# Designing an antibody Fv against a C2H2-type domain-containing protein

Target sequence: MKKVFCNLFGHHFSISKKVTQHIKEYKCIHCGKQVTTDVNGNLSTLTSELKDINATLEDIYQRRHRAEQQVA

Starting Fv, with heavy chain (HC) and light chain (LC) each numbered sequentially: VH: EVQLQQSGAELVKAGASVKLSCPASGLYFYVELMHWVKQRPEQGLEWIGRIILANGKTKFDPKFQGKATITADTSSNTAYLQLSSLTSEDTAVYYCARLVRGLDEYWGQGTTLTVSS VL: DIQMTQSSSSFSVSLGDRVTITCKATEDIDKALAWYQQKPGSAPRLLISGASNLDTGVPSRFSGSGSGKDYTLSITSLQTEDVATYYCQQYLKDLKTFGGGTKLEIK

Predicted complex (target, then binder):
């Protein structure tokens, strides 16, 4: 039912994870479809592979942010 | 057109192990993955597994767990597929495919493995 | 585990034909589907990702469509270089799976 609704009316995505400043993960509030920011700024399906890539990027990003806070 | 240069053909006795290699790009700030695919003679494609080169994390098709090991050496920019306890069912061409964030995909030419009894 | 079925293992075709190859998943893969072309002695070549997105350098006579569990690859005006085996692959989850392949043969 909720997938049929989204097929008729489109998805309503909200941020589910901020991977970096520019890369985010989103989830549709109606059907739960998950998407992520691609390199061109568009949204594409959040596959398991992209989820693993995003987790790696998030870890790198957070380590850099910790280092910057300690210097400051 | 870029094609990855995989290691050369192997002839190996049943019961032995073999280690096949495939080059990686070494681009540290992009997450790079290496996939391995099996194709038996006159048969279709089977996904074996993949490795994230930055952290060494692997995923496998369950039917290859215990058979296949995937590793990478970042100092040599090389990914490896090791196959153990070889049988005639392991006679196949083994392809590697390099992906950068799931958008750019480059395939190797394949390595032919022949398992003799 | 998501299984992929290509209902036809081969088609006999003529040059200039419109060819449609189908692929069915056992569960909804949300357009996380790729199509590959493979010629004898060569590695697979990516044609389409995301069910409908042509890869760079792929001729426009190739097209993909579908959603949910049902997907198609179409070739309009078949050329000699299009004679190959075609595989679908789902990549939604960690376990990636290929269809059994559909071989095009000249009549």
């Amino acid at each position: 039912m909720k997938k049929v609704f989204c097929n008729l009316f489109g998805h309503h995505f909200s941020i589910s994870k901020k991977v970096t400043q520019h890369i985010k993960e989103y989830k549709c509030i109606h059907c739960g479809k998950q998407v992520t920011t691609d390199v061109n700024g568009n949204l594409s399906t959040l596959t398991s592979e992209l989820k693993d890539i995003n987790a790696t990027l998030e870890d790198i990003y957070q380590r850099r942010h910790r280092a910057e806070q300690q210097v400051a | 057109e870029v094609q990855l240069q995989q290691s050369g053909a192997e002839l190996v006795k049943a019961g032995a192990s073999v280690k096949l290699s495939c080059p990686a790009s070494g681009l540290y700030f992009y997450v790079e993955l290496m996939h391995w695919v099996k194709q038996r003679p006159e048969q279709g494609l089977e996904w074996i597994g993949r490795i994230i080169l930055a952290n060494g994390k692997t995923k496998f098709d369950p039917k290859f767990q215990g058979k296949a090991t995937i590793t990478a050496d970042t100092s040599s920019n090389t990914a490896y597929l090791q196959l153990s306890s070889l049988t005639s069912e392991d006679t196949a061409v083994y392809y590697c495919a390099r992906l950068v964030r799931g958008l750019d995909e480059y395939w190797g030419q394949g390595t032919t493995l022949t398992v003799s009894s | 585990d998501i299984q992929m079925t290509q209902s036809s293992s081969s088609f006999s075709v003529s040059l200039g034909d419109r060819v449609t190859i189908t692929c069915k998943a056992t569960e909804d893969i949300d357009k996380a589907l790729a199509w590959y072309q493979q010629k004898p002695g060569s590695a697979p070549r990516l044609l389409i990702s995301g069910a409908s997105n042509l890869d760079t350098g792929v001729p426009s006579r190739f097209s993909g469509s579908g959603s949910g569990k049902d997907y198609t690859l179409s070739i309009t005006s078949l050329q000699t270089e299009d004679v190959a085996t075609y595989y679908c692959q789902q990549y939604l989850k960690d376990l990636k799976t290929f269809g059994g392949g559909t071989k095009l043969e000249i009549k």

Every structure and outcome here is a computational prediction, unconfirmed by experiment.

## Design 1

The starting Fv is the first reference. HC E105 has no lasting target contact, while LC K96 forms a salt bridge with target E49. Is E to I at HC 105, with K to V at LC 96, affinity-enhancing, affinity-reducing or affinity-neutral?

Affinity-reducing, as predicted, so the reference stays. No reliable binding pose emerges. Valine cannot pair with a carboxylate, which may explain the loss, though the mutations are not tested separately.

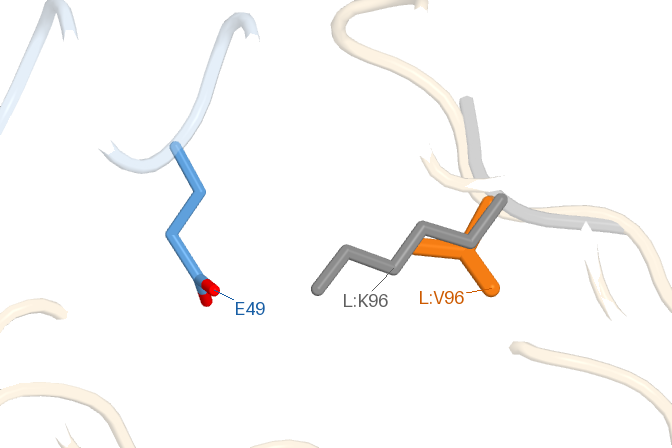
K to V at LC 96 near target E49, overlaid on the earlier pose, with the old side chain gray, the new orange and target residues blue. Throughout, dashed lines are the polar contacts of just the one model drawn; the text goes by what most predictions agree on, which may be fewer bonds.

## Design 2

In CDR-H1, HC Y30 makes no stable contact; in CDR-H3, HC L99 rests against target E49. Would you expect Y to I at HC 30 and L to S at HC 99 to destabilise the complex?

No, it is predicted to be greatly stabilised, and this becomes the reference. HC I30 meets target I60, and HC S99 only grazes E49. Both plausibly help: one pairs hydrophobic side chains, the other puts a small polar group near a charge.

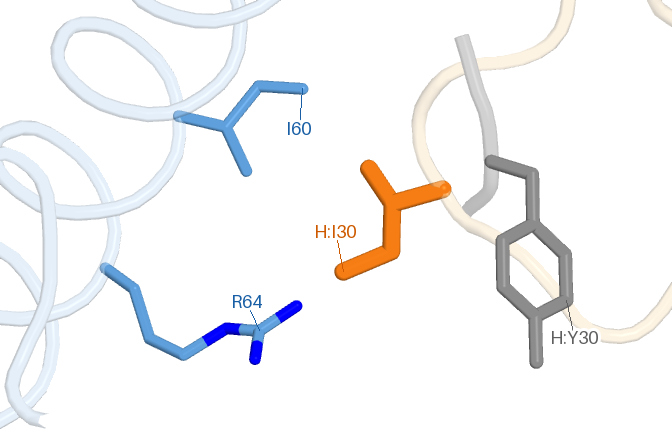
Y to I at HC 30, with target I60 and R64.

## Design 3

HC I30 touches target I60, and LC K96 pairs with target E49. Do I to W at HC 30 and K to Y at LC 96 make a better or a worse binder?

A worse one, by prediction; the reference holds. HC W30 scarcely reaches I60, and LC Y96 hydrogen-bonds to E49's backbone. Poorer packing and the missing charge pair probably outweigh that bond.

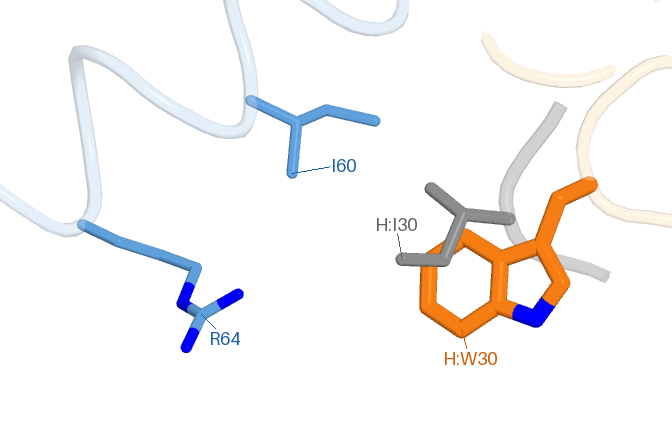
I to W at HC 30, with target I60 and R64.

## Design 4

HC L33 lies against target E49 and I53, HC L103 touches target V39, and LC L92 bonds backbone to backbone with target S48. How would you categorise L to M at HC 33, L to Y at HC 103 and L to V at LC 92?

Strongly affinity-reducing in the prediction, and discarded. HC M33 and LC V92 preserve those contacts, but HC Y103 leaves V39. HC R101 also loses target I23 and N54, so a disturbed CDR-H3 may be responsible.

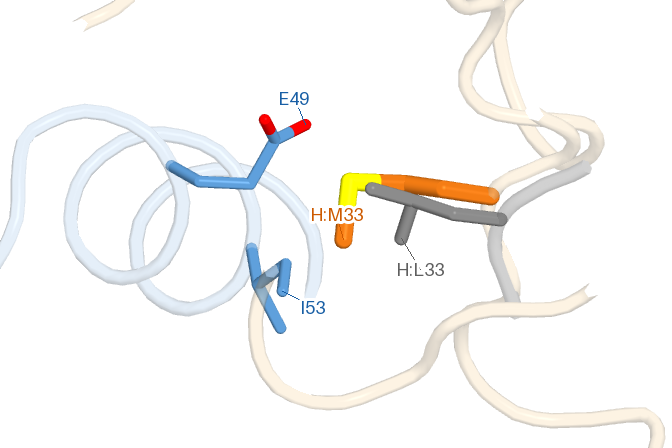
L to M at HC 33, with target E49 and I53.

## Design 5

HC A54 in CDR-H2 brushes target T56 and I60, while HC V100 has no regular partner. Would A to V at HC 54 and V to N at HC 100 destabilise the complex?

No, it is likely stabilised, giving a new reference. HC V54 settles against I60, and HC N100 skims target V39. Better hydrophobic coverage of the target helix may outweigh HC N55's lost hydrogen bond to T56.

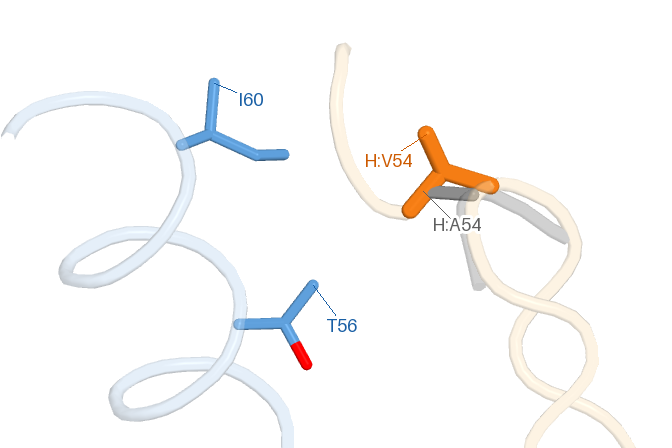
A to V at HC 54, with target T56 and I60.

## Design 6

HC I52 lightly touches target D52 and T56, and LC Y91 lies against target T47. Is the binder better or worse with I to K at HC 52 and Y to L at LC 91?

Predicted to be worse, so the reference remains. HC K52 forms a salt bridge with D52 and a hydrogen bond with T56, but HC K59 loses its own bridge. LC L91 hardly meets T47, and HC I30 and V54 leave target I60. The new charge pair seems merely to replace another while packing suffers.

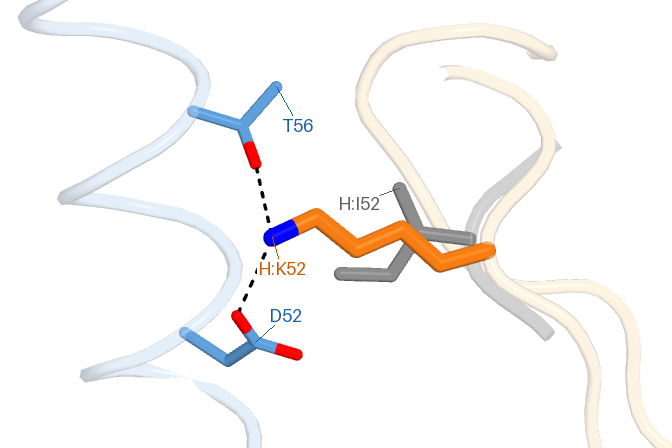
I to K at HC 52, with target D52 and T56.

## Design 7

HC R50 forms a salt bridge with target D52. LC D30 forms one with target K33 and hydrogen-bonds to target T45. Where would you class R to I at HC 50 with D to A at LC 30?

As sharply affinity-reducing in the model; neither is kept. The Fv finds no dependable pose, plausibly because uncharged replacements remove electrostatic anchors from both chains.

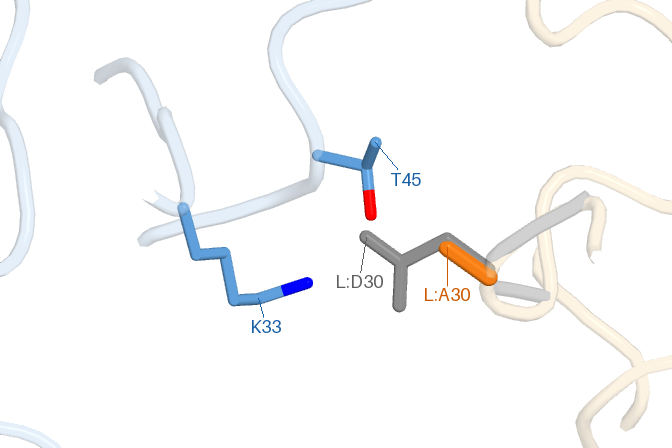
D to A at LC 30, overlaid on the earlier pose, with target K33 and T45.

## Design 8

Again, HC I52 grazes target D52 and T56, and LC Y91 contacts target T47. Should I to Y at HC 52 and Y to N at LC 91 destabilise the complex?

Yes, the prediction is severe destabilisation, and the reference stands. The pose is too uncertain to show why, although tyrosine might crowd the helix and asparagine offers T47 less surface.

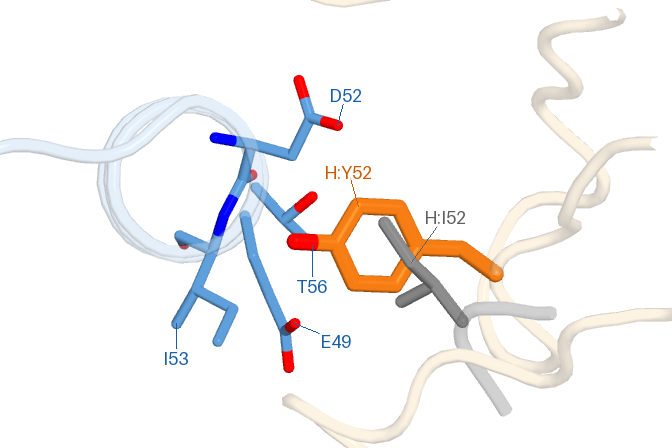
I to Y at HC 52, with target E49, D52, I53 and T56.

## Design 9

HC V31 nestles against target I53, T56 and L57; LC Y91 meets target T47; LC L92 bonds to target S48's backbone. Do V to W at HC 31, Y to N at LC 91 and L to Y at LC 92 yield a better or a worse binder?

A much worse predicted binder, which is dropped. HC W31 retains only L57, and LC N91 scarcely touches T47. LC Y92 keeps the backbone bond and reaches target T45, apparently too little to offset the lost packing.

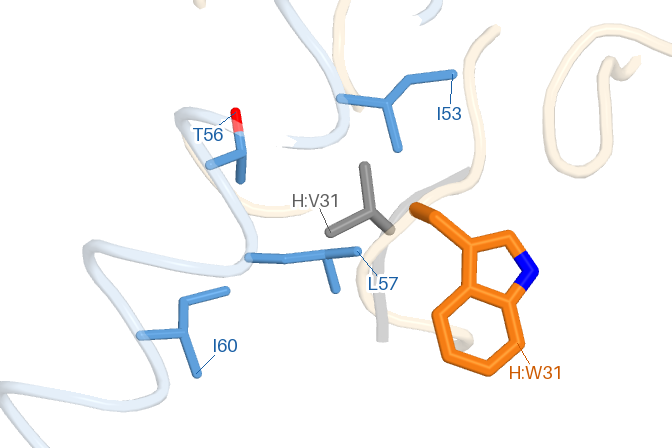
V to W at HC 31, with target I53, T56, L57 and I60.

## Design 10

HC R50 pairs with target D52. HC R101 lies among target I23, V39, L50 and I53, hydrogen-bonding to N54 and the T37 backbone. Which category fits R to A at HC 50 with R to I at HC 101?

Affinity-reducing, by a large predicted margin; the reference is unchanged. HC A50 loses contact, and HC I101 touches target V39, I53 and L57 without hydrogen bonds. Hydrophobic contact seemingly cannot replace the arginines' polar interactions.

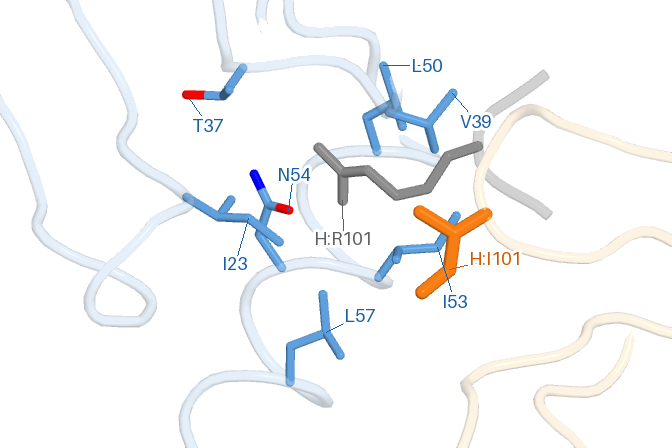
R to I at HC 101, with target I23, T37, V39, L50, I53, N54 and L57.

## Design 11

HC L33 contacts target E49 and I53, while HC R101 reaches target T37 and N54 past hydrophobic neighbours. Would you expect L to F at HC 33 and R to S at HC 101 to destabilise the complex?

Yes, it is likely destabilised, and both are rejected. HC F33 adds contact with target D52, but HC S101 only brushes target L50 and I53, and packing against I60 disappears. Serine is probably too short for arginine's role.

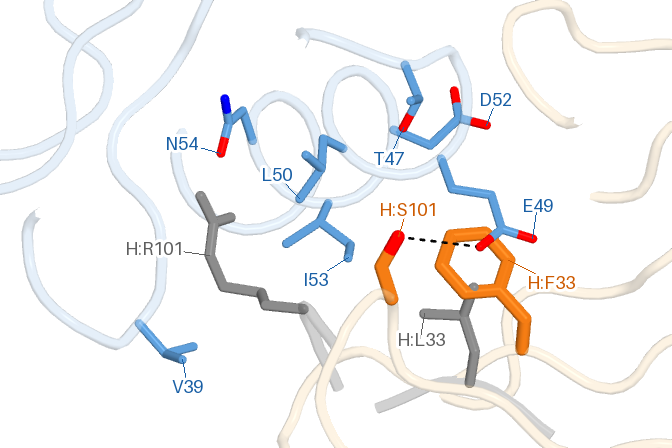
R to S at HC 101 and L to F at HC 33, with target V39, T47, E49, L50, D52, I53 and N54.

## Design 12

HC V54 touches target I60, HC R101 bonds to target T37 and N54, and LC K93 grazes target S48. Will V to T at HC 54, R to W at HC 101 and K to S at LC 93 give a better or a worse binder?

Worse, the model suggests, so the reference persists. HC T54 shifts to target T56, and LC S93 still grazes S48. HC W101 contacts target I23, D38, V39, I53 and L57 but lacks arginine's hydrogen bonds, suggesting bulk alone is insufficient.

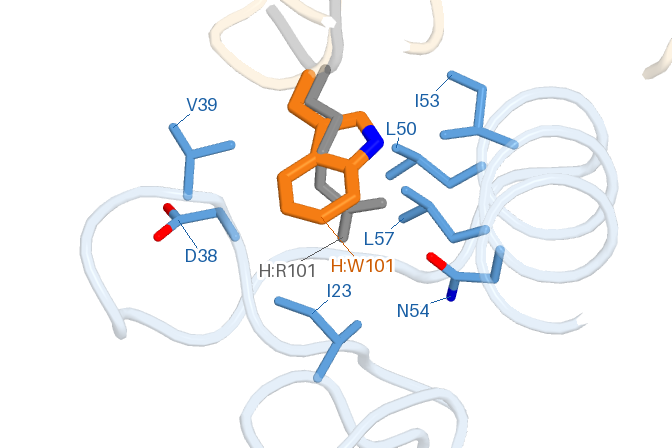
R to W at HC 101, with target I23, D38, V39, L50, I53, N54 and L57.

## Design 13

HC H35 and N55 make slight contact with target E49 and T56, respectively. How would you classify H to R at HC 35 with N to Y at HC 55?

Affinity-reducing, computationally, and not retained. HC R35 forms a salt bridge with E49, and HC Y55 leans against T56 and hydrogen-bonds to target D59. However, LC D30 loses target T45, so the larger residues may shift the Fv.

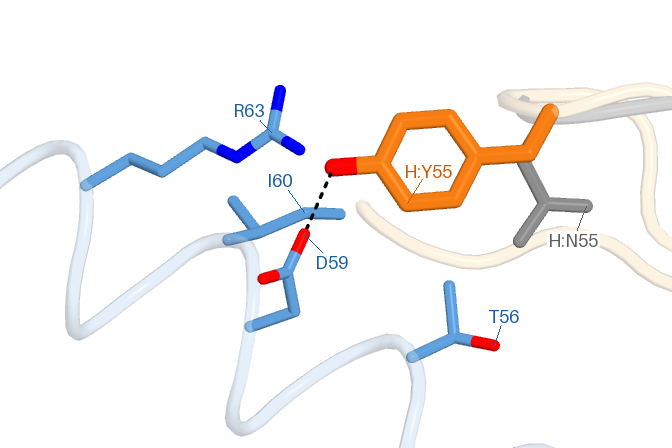
N to Y at HC 55, with target T56, D59, I60 and R63.

## Design 14

HC R101 hydrogen-bonds to target T37 and N54, and HC L103 touches target V39. Are R to K at HC 101 and L to D at HC 103 destabilising?

No, stability likely stays about the same, and the reference is kept. HC K101 preserves those bonds and contact with target I23 and I53, while HC D103 has no lasting partner. Another long, positive side chain apparently suffices, and HC 103's contact looks dispensable.

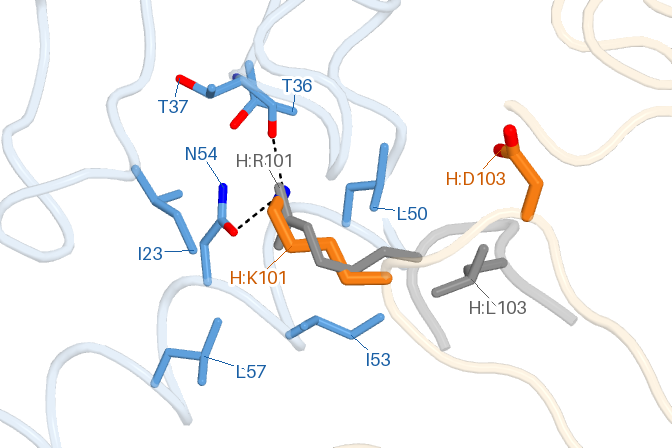
R to K at HC 101 and L to D at HC 103, with target I23, T36, T37, L50, I53, N54 and L57.

## Design 15

HC K57 and LC L95 lack stable contacts, and LC A32 in CDR-L1 skims target T47. Do K to L at HC 57, A to Q at LC 32 and L to P at LC 95 make a better or a worse binder?

A better predicted binder, which becomes the reference. LC Q32 lies against target T45 and T47 and hydrogen-bonds to T45, suggesting that its longer polar side chain suits these threonines. HC L57 and LC P95 make no lasting contact but could contribute indirectly. HC F29 takes over target V39, HC S99 bonds to E49, and HC I30 leaves I60.

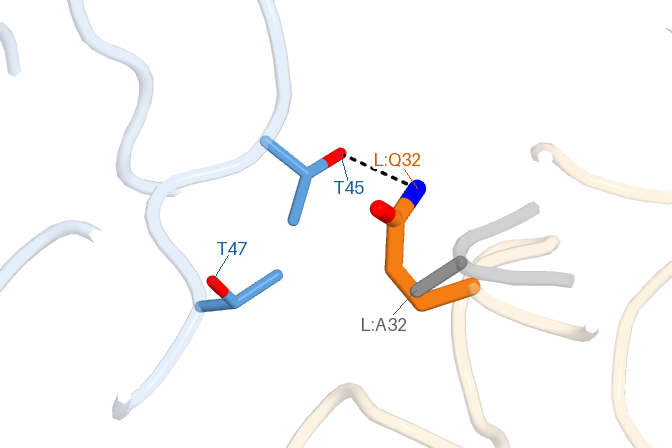
A to Q at LC 32, with target T45 and T47.

## What the predictions favor

Design 15 is the best overall, with a confidently modelled interface and far better predicted binding than the start. It carries HC I30, V54, L57, S99 and N100, plus LC Q32 and P95.

Final sequence: VH: EVQLQQSGAELVKAGASVKLSCPASGLYFIVELMHWVKQRPEQGLEWIGRIILVNGLTKFDPKFQGKATITADTSSNTAYLQLSSLTSEDTAVYYCARSNRGLDEYWGQGTTLTVSS VL: DIQMTQSSSSFSVSLGDRVTITCKATEDIDKQLAWYQQKPGSAPRLLISGASNLDTGVPSRFSGSGSGKDYTLSITSLQTEDVATYYCQQYLKDPKTFGGGTKLEIK

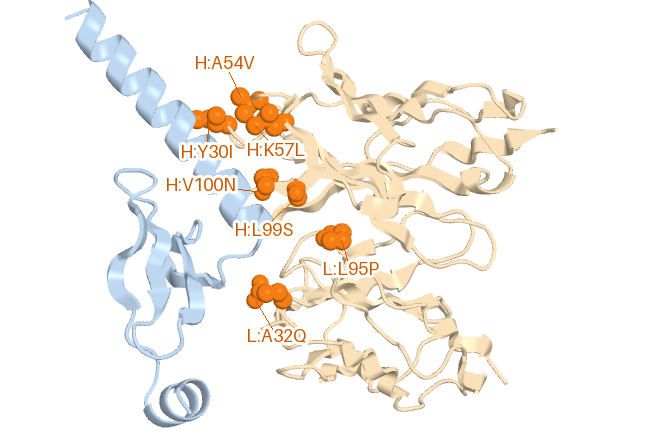
The final complex, target pale blue and binder pale orange, with changed side chains as orange spheres.

Because mutations come in groups, individual preferences are inferred. The predictions favor complementary charges: LC K96 for target E49, HC R50 and K59 for target D52, and LC D30 for target K33. HC 101 suits arginine or lysine, long enough to pass hydrophobic residues and bond to target T37 and N54.

Along the target helix from I53 to I60, compact hydrophobic residues fare best, notably HC V31, L33 and V54. Target T45 and T47 suit LC Q32 and the ring of LC Y91, while HC S99 offers E49 a small polar partner.

The predictions discourage removing the charged anchors, placing tryptophan at HC 30 or 31, replacing LC Y91 with smaller residues, and adding salt bridges at the expense of existing contacts.